Mutating a minibinder against ribosomal protein bL21

Target, large ribosomal subunit protein bL21 from bacteria: MYAVIETGGKQHKVEKGMILSVDLLKEEVGKKITFDNVLLYVDGENVEVGQPYLSNVKVTAEIKDTVKSEKITILRFRRRKHSMRKSGHRAKHSQVEIKNIKLESK

Starting binder: SEEEAEMRRIVGAMARALAELARRSPRRYRRTRRLKIRIIRLLAETTGFEGSPRAIYREALRDYLREVRERLAAQ

Predicted starting complex, target first:
Amino acid sequence: MYAVIETGGKQHKVEKGMILSVDLLKEEVGKKITFDNVLLYVDGENVEVGQPYLSNVKVTAEIKDTVKSEKITILRFRRRKHSMRKSGHRAKHSQVEIKNIKLESK
Amino acid sequence: SEEEAEMRRIVGAMARALAELARRSPRRYRRTRRLKIRIIRLLAETTGFEGSPRAIYREALRDYLREVRERLAAQ
Repeated sequence: MYAVIETGGKQHKVEKGMILSVDLLKEEVGKKITFDNVLLYVDGENVEVGQPYLSNVKVTAEIKDTVKSEKITILRFRRRKHSMRKSGHRAKHSQVEIKNIKLESK
Repeated sequence: SEEEAEMRRIVGAMARALAELARRSPRRYRRTRRLKIRIIRLLAETTGFEGSPRAIYREALRDYLREVRERLAAQ
């Protein structure tokens, strides 16, 4: 059983207990959140498809960590060497653990 | 394989939903169709499915439309 959610303009396949990186969320580590933009729900042979979103599926998660990305430095190779250490300019992500995926009756 | 069977179920459900949506709401159809392509690519990558998701979609839509015609002819 899993769902596909949309957050930060990106789509993620999620399962209960899964830990994944998403674009930075405003909530602090330890806070619980709900992803409302659910695109797909799959439970065995039961498939629910959003048009584009499902209103009857809720995905809850907990913020586990904030992670910095290191991928940006290659685009600025004409700079001096130490300029590659751009603290605070790196893309940031939240690590979240999926706590529950609930299909609600309508 | 199990991955292929699951992909066919999902793509089939998407094809059915998009066929219904195209009749009722062309604006939501275009947005939903675009998101569907992204979802299929995501699922293919995460499951290691190596087939052609677009070929599965065409087959599923063809099968769905055949089923609808058969159901209407039986009524």

All structures here, and all verdicts on whether a mutation helps, harms or preserves binding, are computed rather than measured.

1. Problem: Can A17Y with I39Y be regarded as beneficial for engaging the target? Solution: No, the pair is predicted to be highly detrimental. In the starting binder, the backbone of A17 in helix 1 hydrogen-bonds to target Q51, and I39 in helix 2 rests against target V4 and L39. The variant cannot be placed reliably on the target. Tyrosine may be too bulky at either site, but the effects cannot be separated. The starting binder remains the parent sequence.

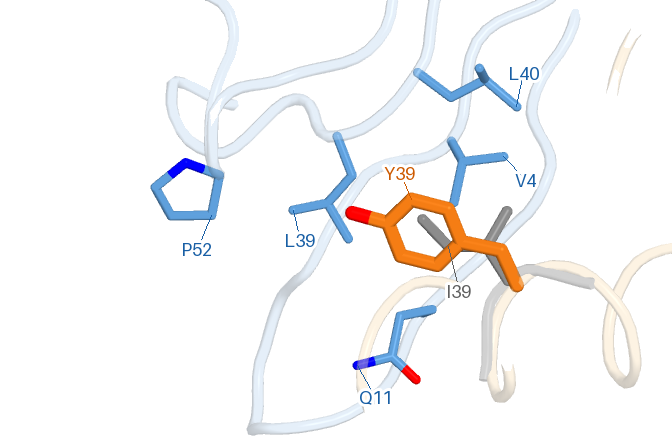
I39Y, with the old side chain in gray, the new one in orange, and target V4, Q11, L39, L40 and P52 in blue. Only one of the repeated predictions is pictured each time, with dashes for its possible hydrogen bonds; the text goes by what most predictions agree on, which may be fewer bonds.

2. Problem: Is the A13L, L21E variant predicted to strengthen or weaken binding? Solution: Neither; predicted binding stays about the same. In helix 1, A13 only grazes target V47 and V49, whereas leucine settles against V47. Glutamate at 21 lies against target Q51 as leucine did. Elsewhere, binder R9 gains a hydrogen bond to the target G44 backbone while binder E6 loses its bond to target Y2, so gains and losses may cancel. Neither mutation is kept.

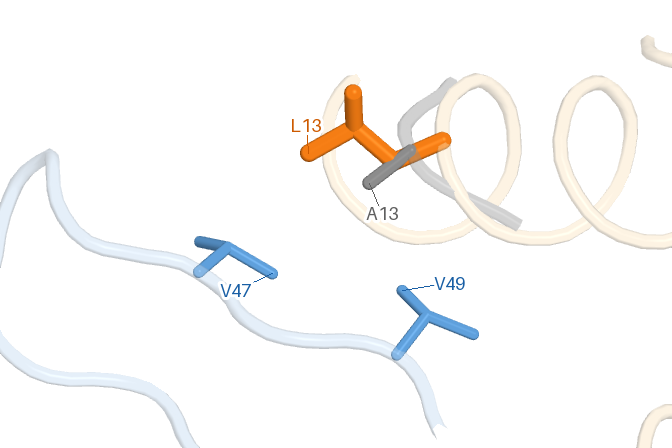
A13L beside target V47 and V49.

3. Problem: Does L43E render the binder less effective? Solution: Yes, it is predicted to be less effective. L43 in helix 2 leans on target Y2 and K13. Glutamate still touches Y2, hydrogen-bonds to it and forms a salt bridge with K13. These attractive bonds probably fail to repay the cost of stripping water from a carboxylate and giving up leucine's nonpolar surface. Leucine stays.

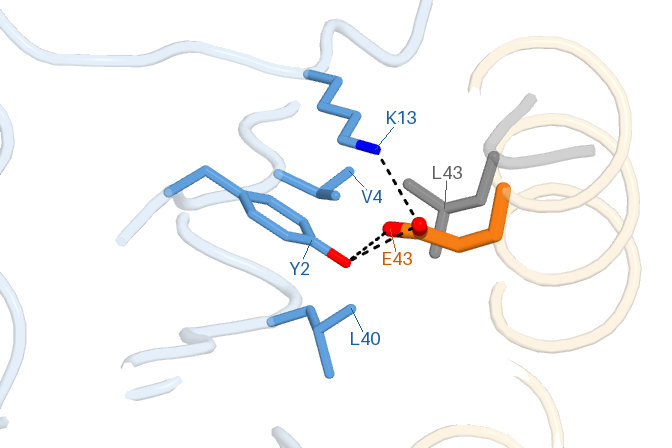
L43E among target Y2, V4, K13 and L40.

4. Problem: Is I39A deleterious to binding? Solution: No; it is predicted to be advantageous. Isoleucine's contacts with target V4 and L39 disappear, but the binder backbone at both 39 and 35 now hydrogen-bonds to target Q11. Binder K36 also reaches target G50 and the P52 backbone. A smaller side chain plausibly lets helix 2 sit closer. I39A enters the parent sequence.

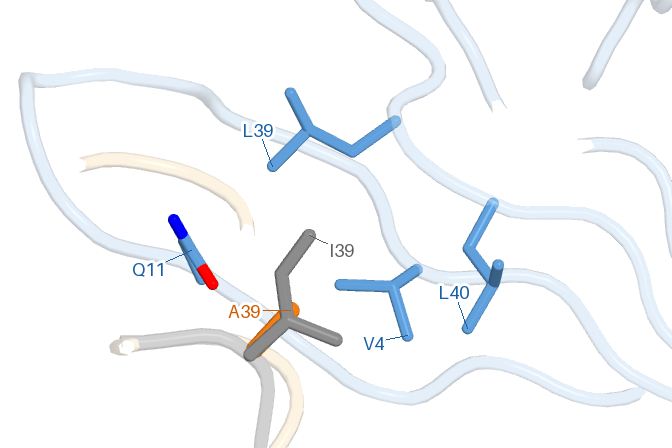
I39A facing target V4, Q11, L39 and L40.

5. Problem: Weaker or stronger: the binder with A17T? Solution: Stronger, by prediction. In the current parent sequence, A17 touches target V49. Threonine keeps that contact and extends to target Q51, suggesting that a small branched side chain fills spare room beside helix 1. A17T is carried forward.

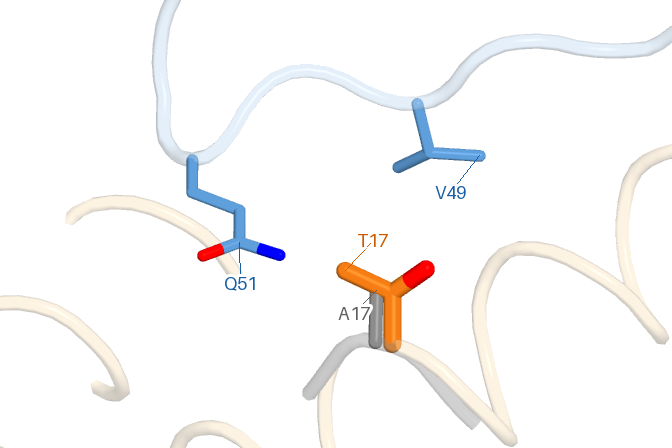
A17T with target V49 and Q51.

6. Problem: Quick check on R31K with L43Y: gain, loss, or wash? Solution: A large predicted loss. In helix 2, R31 lies against target Y53 and hydrogen-bonds to it, while L43 nestles among target Y2, V4 and K13. No trustworthy complex emerges for the variant. Lysine lacks arginine's flat bonding group and tyrosine may crowd the leucine site, so either could be responsible. Both are discarded.

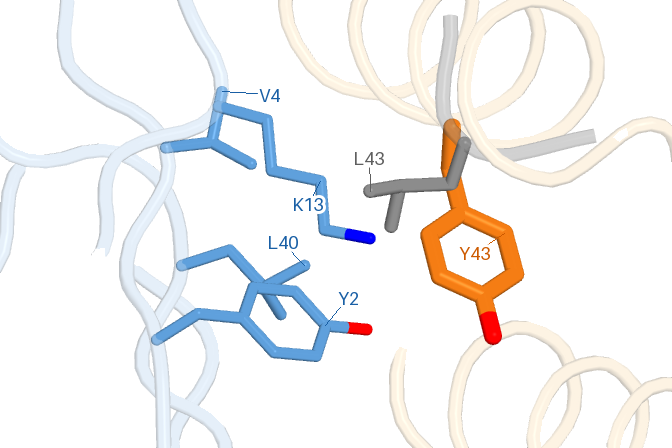
L43Y near target Y2, V4, K13 and L40.

7. Problem: Can I10K with K36Y be considered beneficial? Solution: No, the computed effect is strongly detrimental. I10 in helix 1 covers a nonpolar patch of target L40, V42 and V47; lysine loses L40 and hydrogen-bonds to target Y2. In helix 2, tyrosine at 36 retains target V49 and G50 but gives up contact with target L39 and the bond to the P52 backbone. A charge on that patch and a poorly fitting ring are both plausible causes. The parent sequence stands.

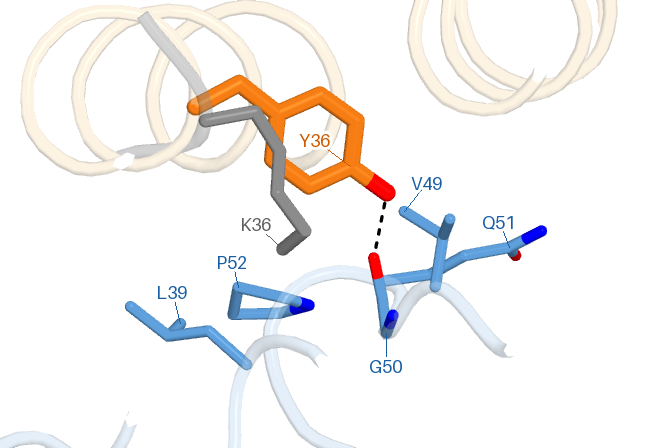
K36Y alongside target L39, V49, G50, Q51 and P52.

8. Problem: Is the L21H, R38F variant predicted to strengthen or weaken binding? Solution: It is predicted to weaken it greatly. Beforehand, L21 in helix 1 contacts target Q51, and R38 in helix 2 just brushes target G9 and Q11. The variant's placement is too uncertain for its contacts to explain the drop or single out a mutation. Neither is retained.

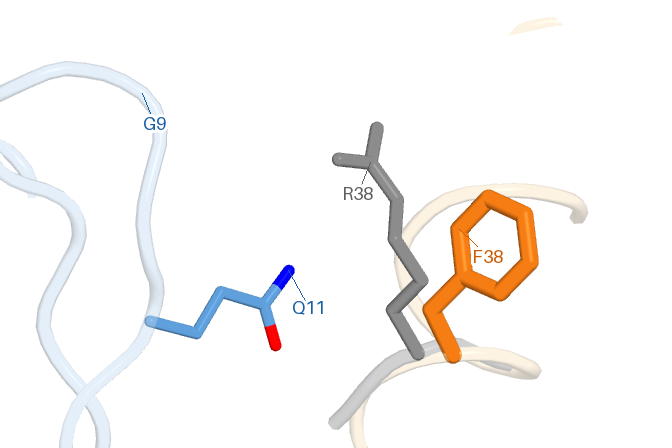
R38F near target G9 and Q11, with the variant superimposed on the earlier design's pose.

9. Problem: Does L21W make the binder less effective? Solution: Yes, far less effective in the prediction. Leucine rests on target Q51, whereas the tryptophan variant finds no dependable binding arrangement. Since glutamate is tolerated here alongside A13L, leucine itself seems dispensable, and the trouble may be tryptophan's large, rigid ring system. L21 stays.

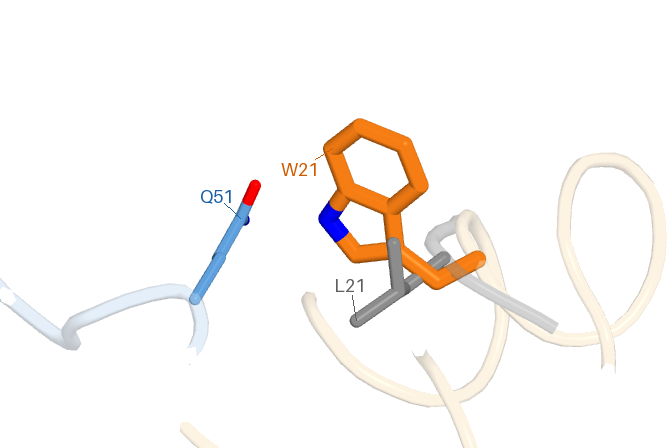
L21W next to target Q51.

10. Problem: Is A13F with L42N deleterious to binding? Solution: Yes, it is predicted to be severely deleterious. Phenylalanine at 13 adds target V49 to the existing V47 contact. In helix 2, however, L42 spans target Q11, H12 and K13, and asparagine holds only Q11, with a hydrogen bond. The backbone bonds from binder L35 and A39 to target Q11 also vanish. Helix 2 may be unseated, though either mutation could cause that. Both are dropped.

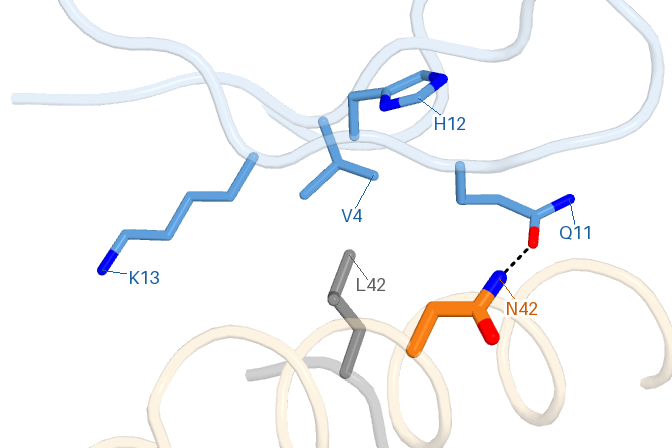
L42N opposite target V4, Q11, H12 and K13.

11. Problem: Weaker or stronger: the binder with R24D and T32Q? Solution: Weaker, as modelled. R24 in helix 1 hydrogen-bonds to target Q51, while the shorter aspartate makes no lasting contact. Glutamine at 32 in helix 2 preserves threonine's contacts with target Q51 and P52 and adds a bond to the Q51 backbone. Binder M14 gains contacts, but R9, A13 and L21 lose some, so helix 1 may sit less favorably overall. The parent sequence is unchanged.

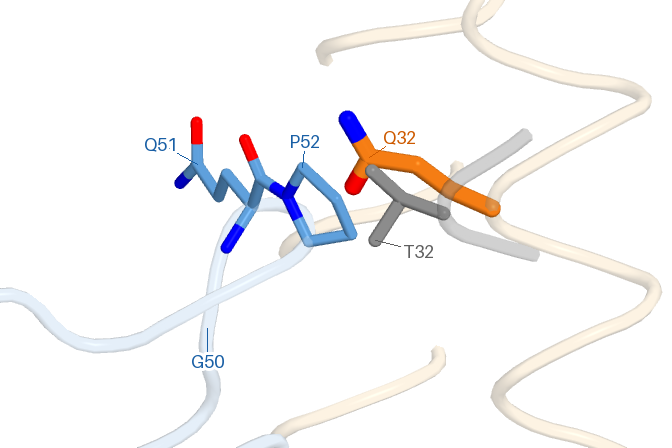
T32Q by target G50, Q51 and P52.

12. Problem: K36M with T46I: gain, loss, or wash? Solution: A predicted gain. Methionine forfeits lysine's hydrogen bonds to the target backbone but still fits against target L39, V49 and G50. Farther along helix 2, isoleucine at 46 presses on target K13, which threonine hardly reaches. Methionine may be cheaper to bury than lysine, and isoleucine may suit the hydrocarbon stem of K13. The credit belongs to the pair, and both join the parent sequence.

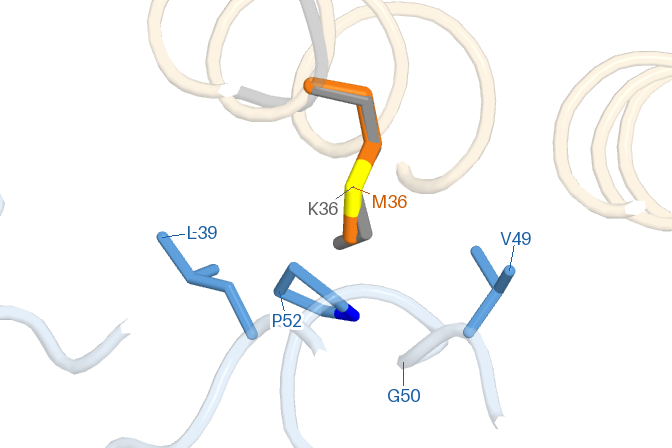
K36M against target L39, V49, G50 and P52.

13. Problem: Can R9S with L21H be regarded as beneficial? Solution: No, it is expected to be very detrimental. R9 in helix 1 bonds to the target G44 backbone and lies along E45; serine merely skims target V47. Histidine at 21 keeps contact with target Q51 and adds a hydrogen bond, but binder R24 loses its own bond there. L21H also features in the large loss of round 8, which makes it suspect, although neither round isolates it. Neither mutation is adopted.

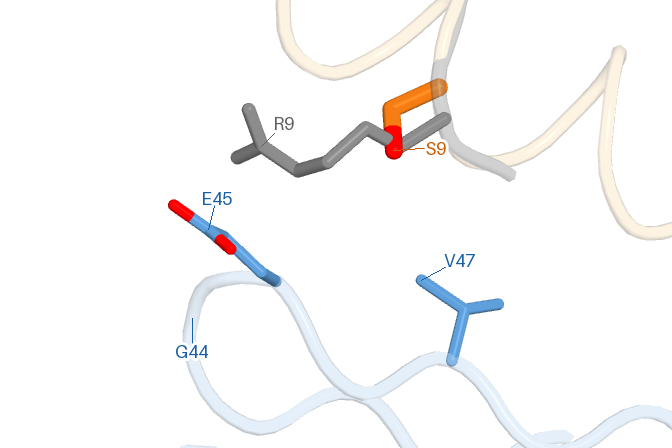
R9S near target G44, E45 and V47.

14. Problem: Is the G12A, F49I variant predicted to strengthen or weaken binding? Solution: It is predicted to strengthen it. Binder positions 12, in helix 1, and 49, in a loop, have no persistent target contact before or after, so direct contacts do not explain this. Alanine favors helices more than glycine does, and either mutation could adjust the fold. Binder M14 now meets target L40 and V49, and binder R28 bonds to target Q51, while L43 leaves target V4. Both mutations are kept.

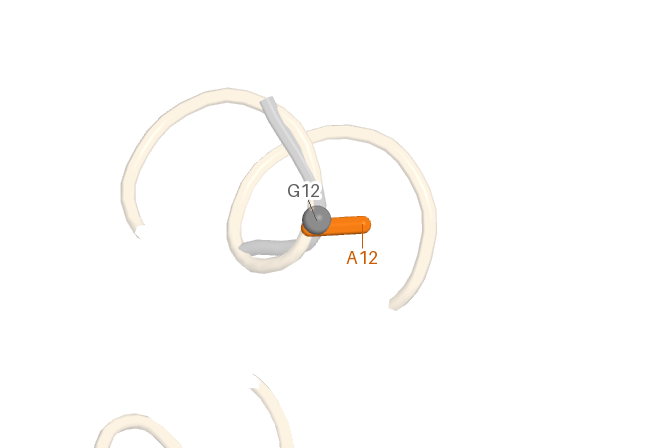
G12A, with no target residue near enough to be drawn.

15. Problem: Does L21F with R24M render the binder less effective? Solution: No; it is predicted to be about equally effective. Phenylalanine takes over leucine's contact with target Q51, so some rings can be accommodated at 21. Methionine loses arginine's hydrogen bond to Q51, perhaps offset as binder R28 settles against that residue. The parent sequence is retained.

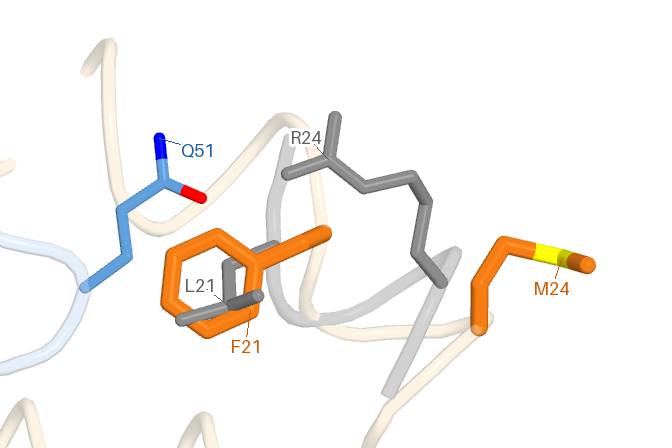
L21F and R24M with target Q51.

16. Problem: Is I10Y with R38L deleterious to binding? Solution: No, it is neutral in the prediction. Tyrosine covers target L40, V42 and V47 as isoleucine does, its ring presumably supplying similar nonpolar surface. Leucine at 38 loses arginine's bond to the target G9 backbone and scarcely reaches Q11, while binder L43 regains target V4. Neither mutation is carried forward.

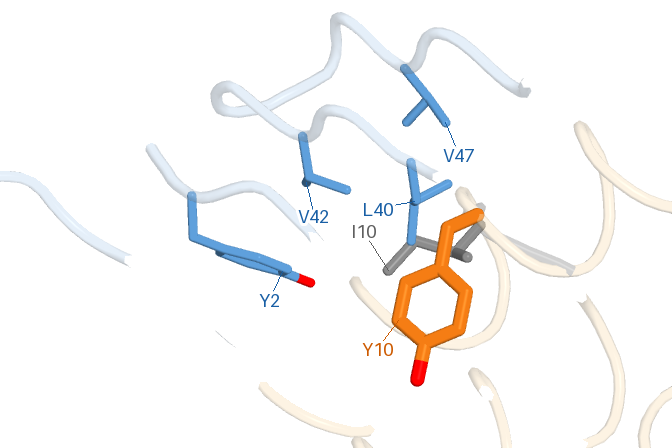
I10Y over target Y2, L40, V42 and V47.

17. Problem: Weaker or stronger: the binder with E6L and I10Y? Solution: Much weaker, by prediction. E6 in helix 1 touches and hydrogen-bonds to target Y2, whereas leucine makes only glancing contact with target G44. Tyrosine at 10 keeps target V42 and V47 but trades L40 for Y2. Because I10Y is tolerated in round 16, E6L or its combination with the tyrosine is the likelier cause. Both are set aside.

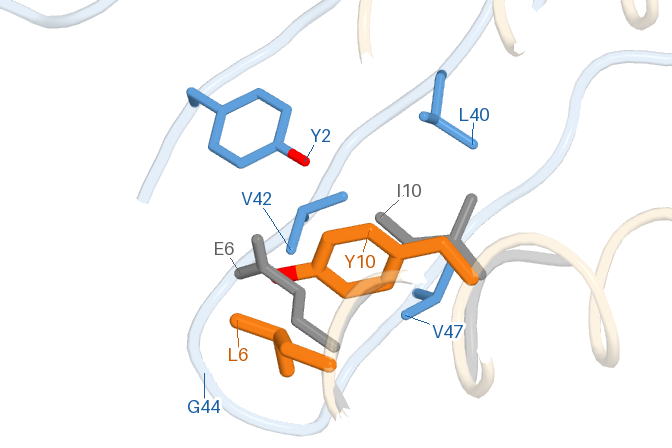
I10Y and E6L with target Y2, L40, V42, G44 and V47.

The best design is the parent sequence from round 14, carrying G12A, A17T, K36M, I39A, T46I and F49I. Its interface is modelled with confidence, and it is predicted to bind far better than the starting binder.

Final sequence: SEEEAEMRRIVAAMARTLAELARRSPRRYRRTRRLMIRAIRLLAEITGIEGSPRAIYREALRDYLREVRERLAAQ

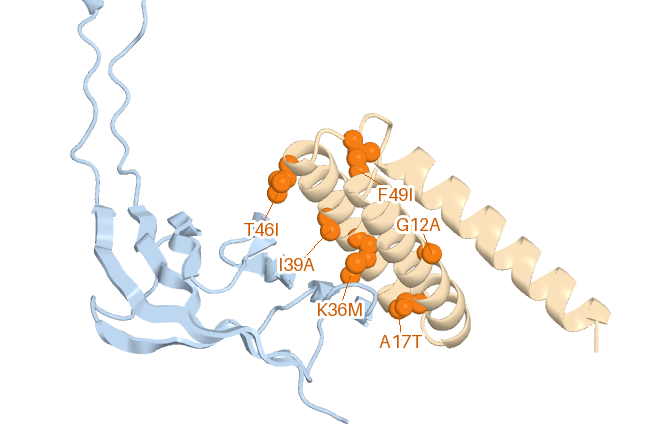
The whole final complex, with the target in pale blue, the binder in pale orange, and side chains that differ from the start as orange spheres.

Against this target, the predictions favor two helices with a closely fitted, mostly nonpolar face. On helix 1, I10 and M14 cover the patch formed by target L40, V42, V47 and V49, and a compact threonine at 17 bridges target V49 and Q51. On helix 2, position 39 does best small, with the nearby backbone bonding to target Q11. Flexible or branched nonpolar side chains surround it: M36 on target L39, V49 and G50, and L42, L43 and I46 across target Y2 and Q11 to K13.

Polar contacts border this face. The predictions support keeping E6 on target Y2, R9 near target G44 and E45, and R31 on target Y53, though that evidence comes from paired mutations; the bonds from R24 and R38 appear more dispensable. They disfavor tryptophan at 21 and glutamate at 43, even with its salt bridge. Less certainly, they warn against histidine at 21, lysine at 10, asparagine at 42, and tyrosine at 17, 36, 39 or 43.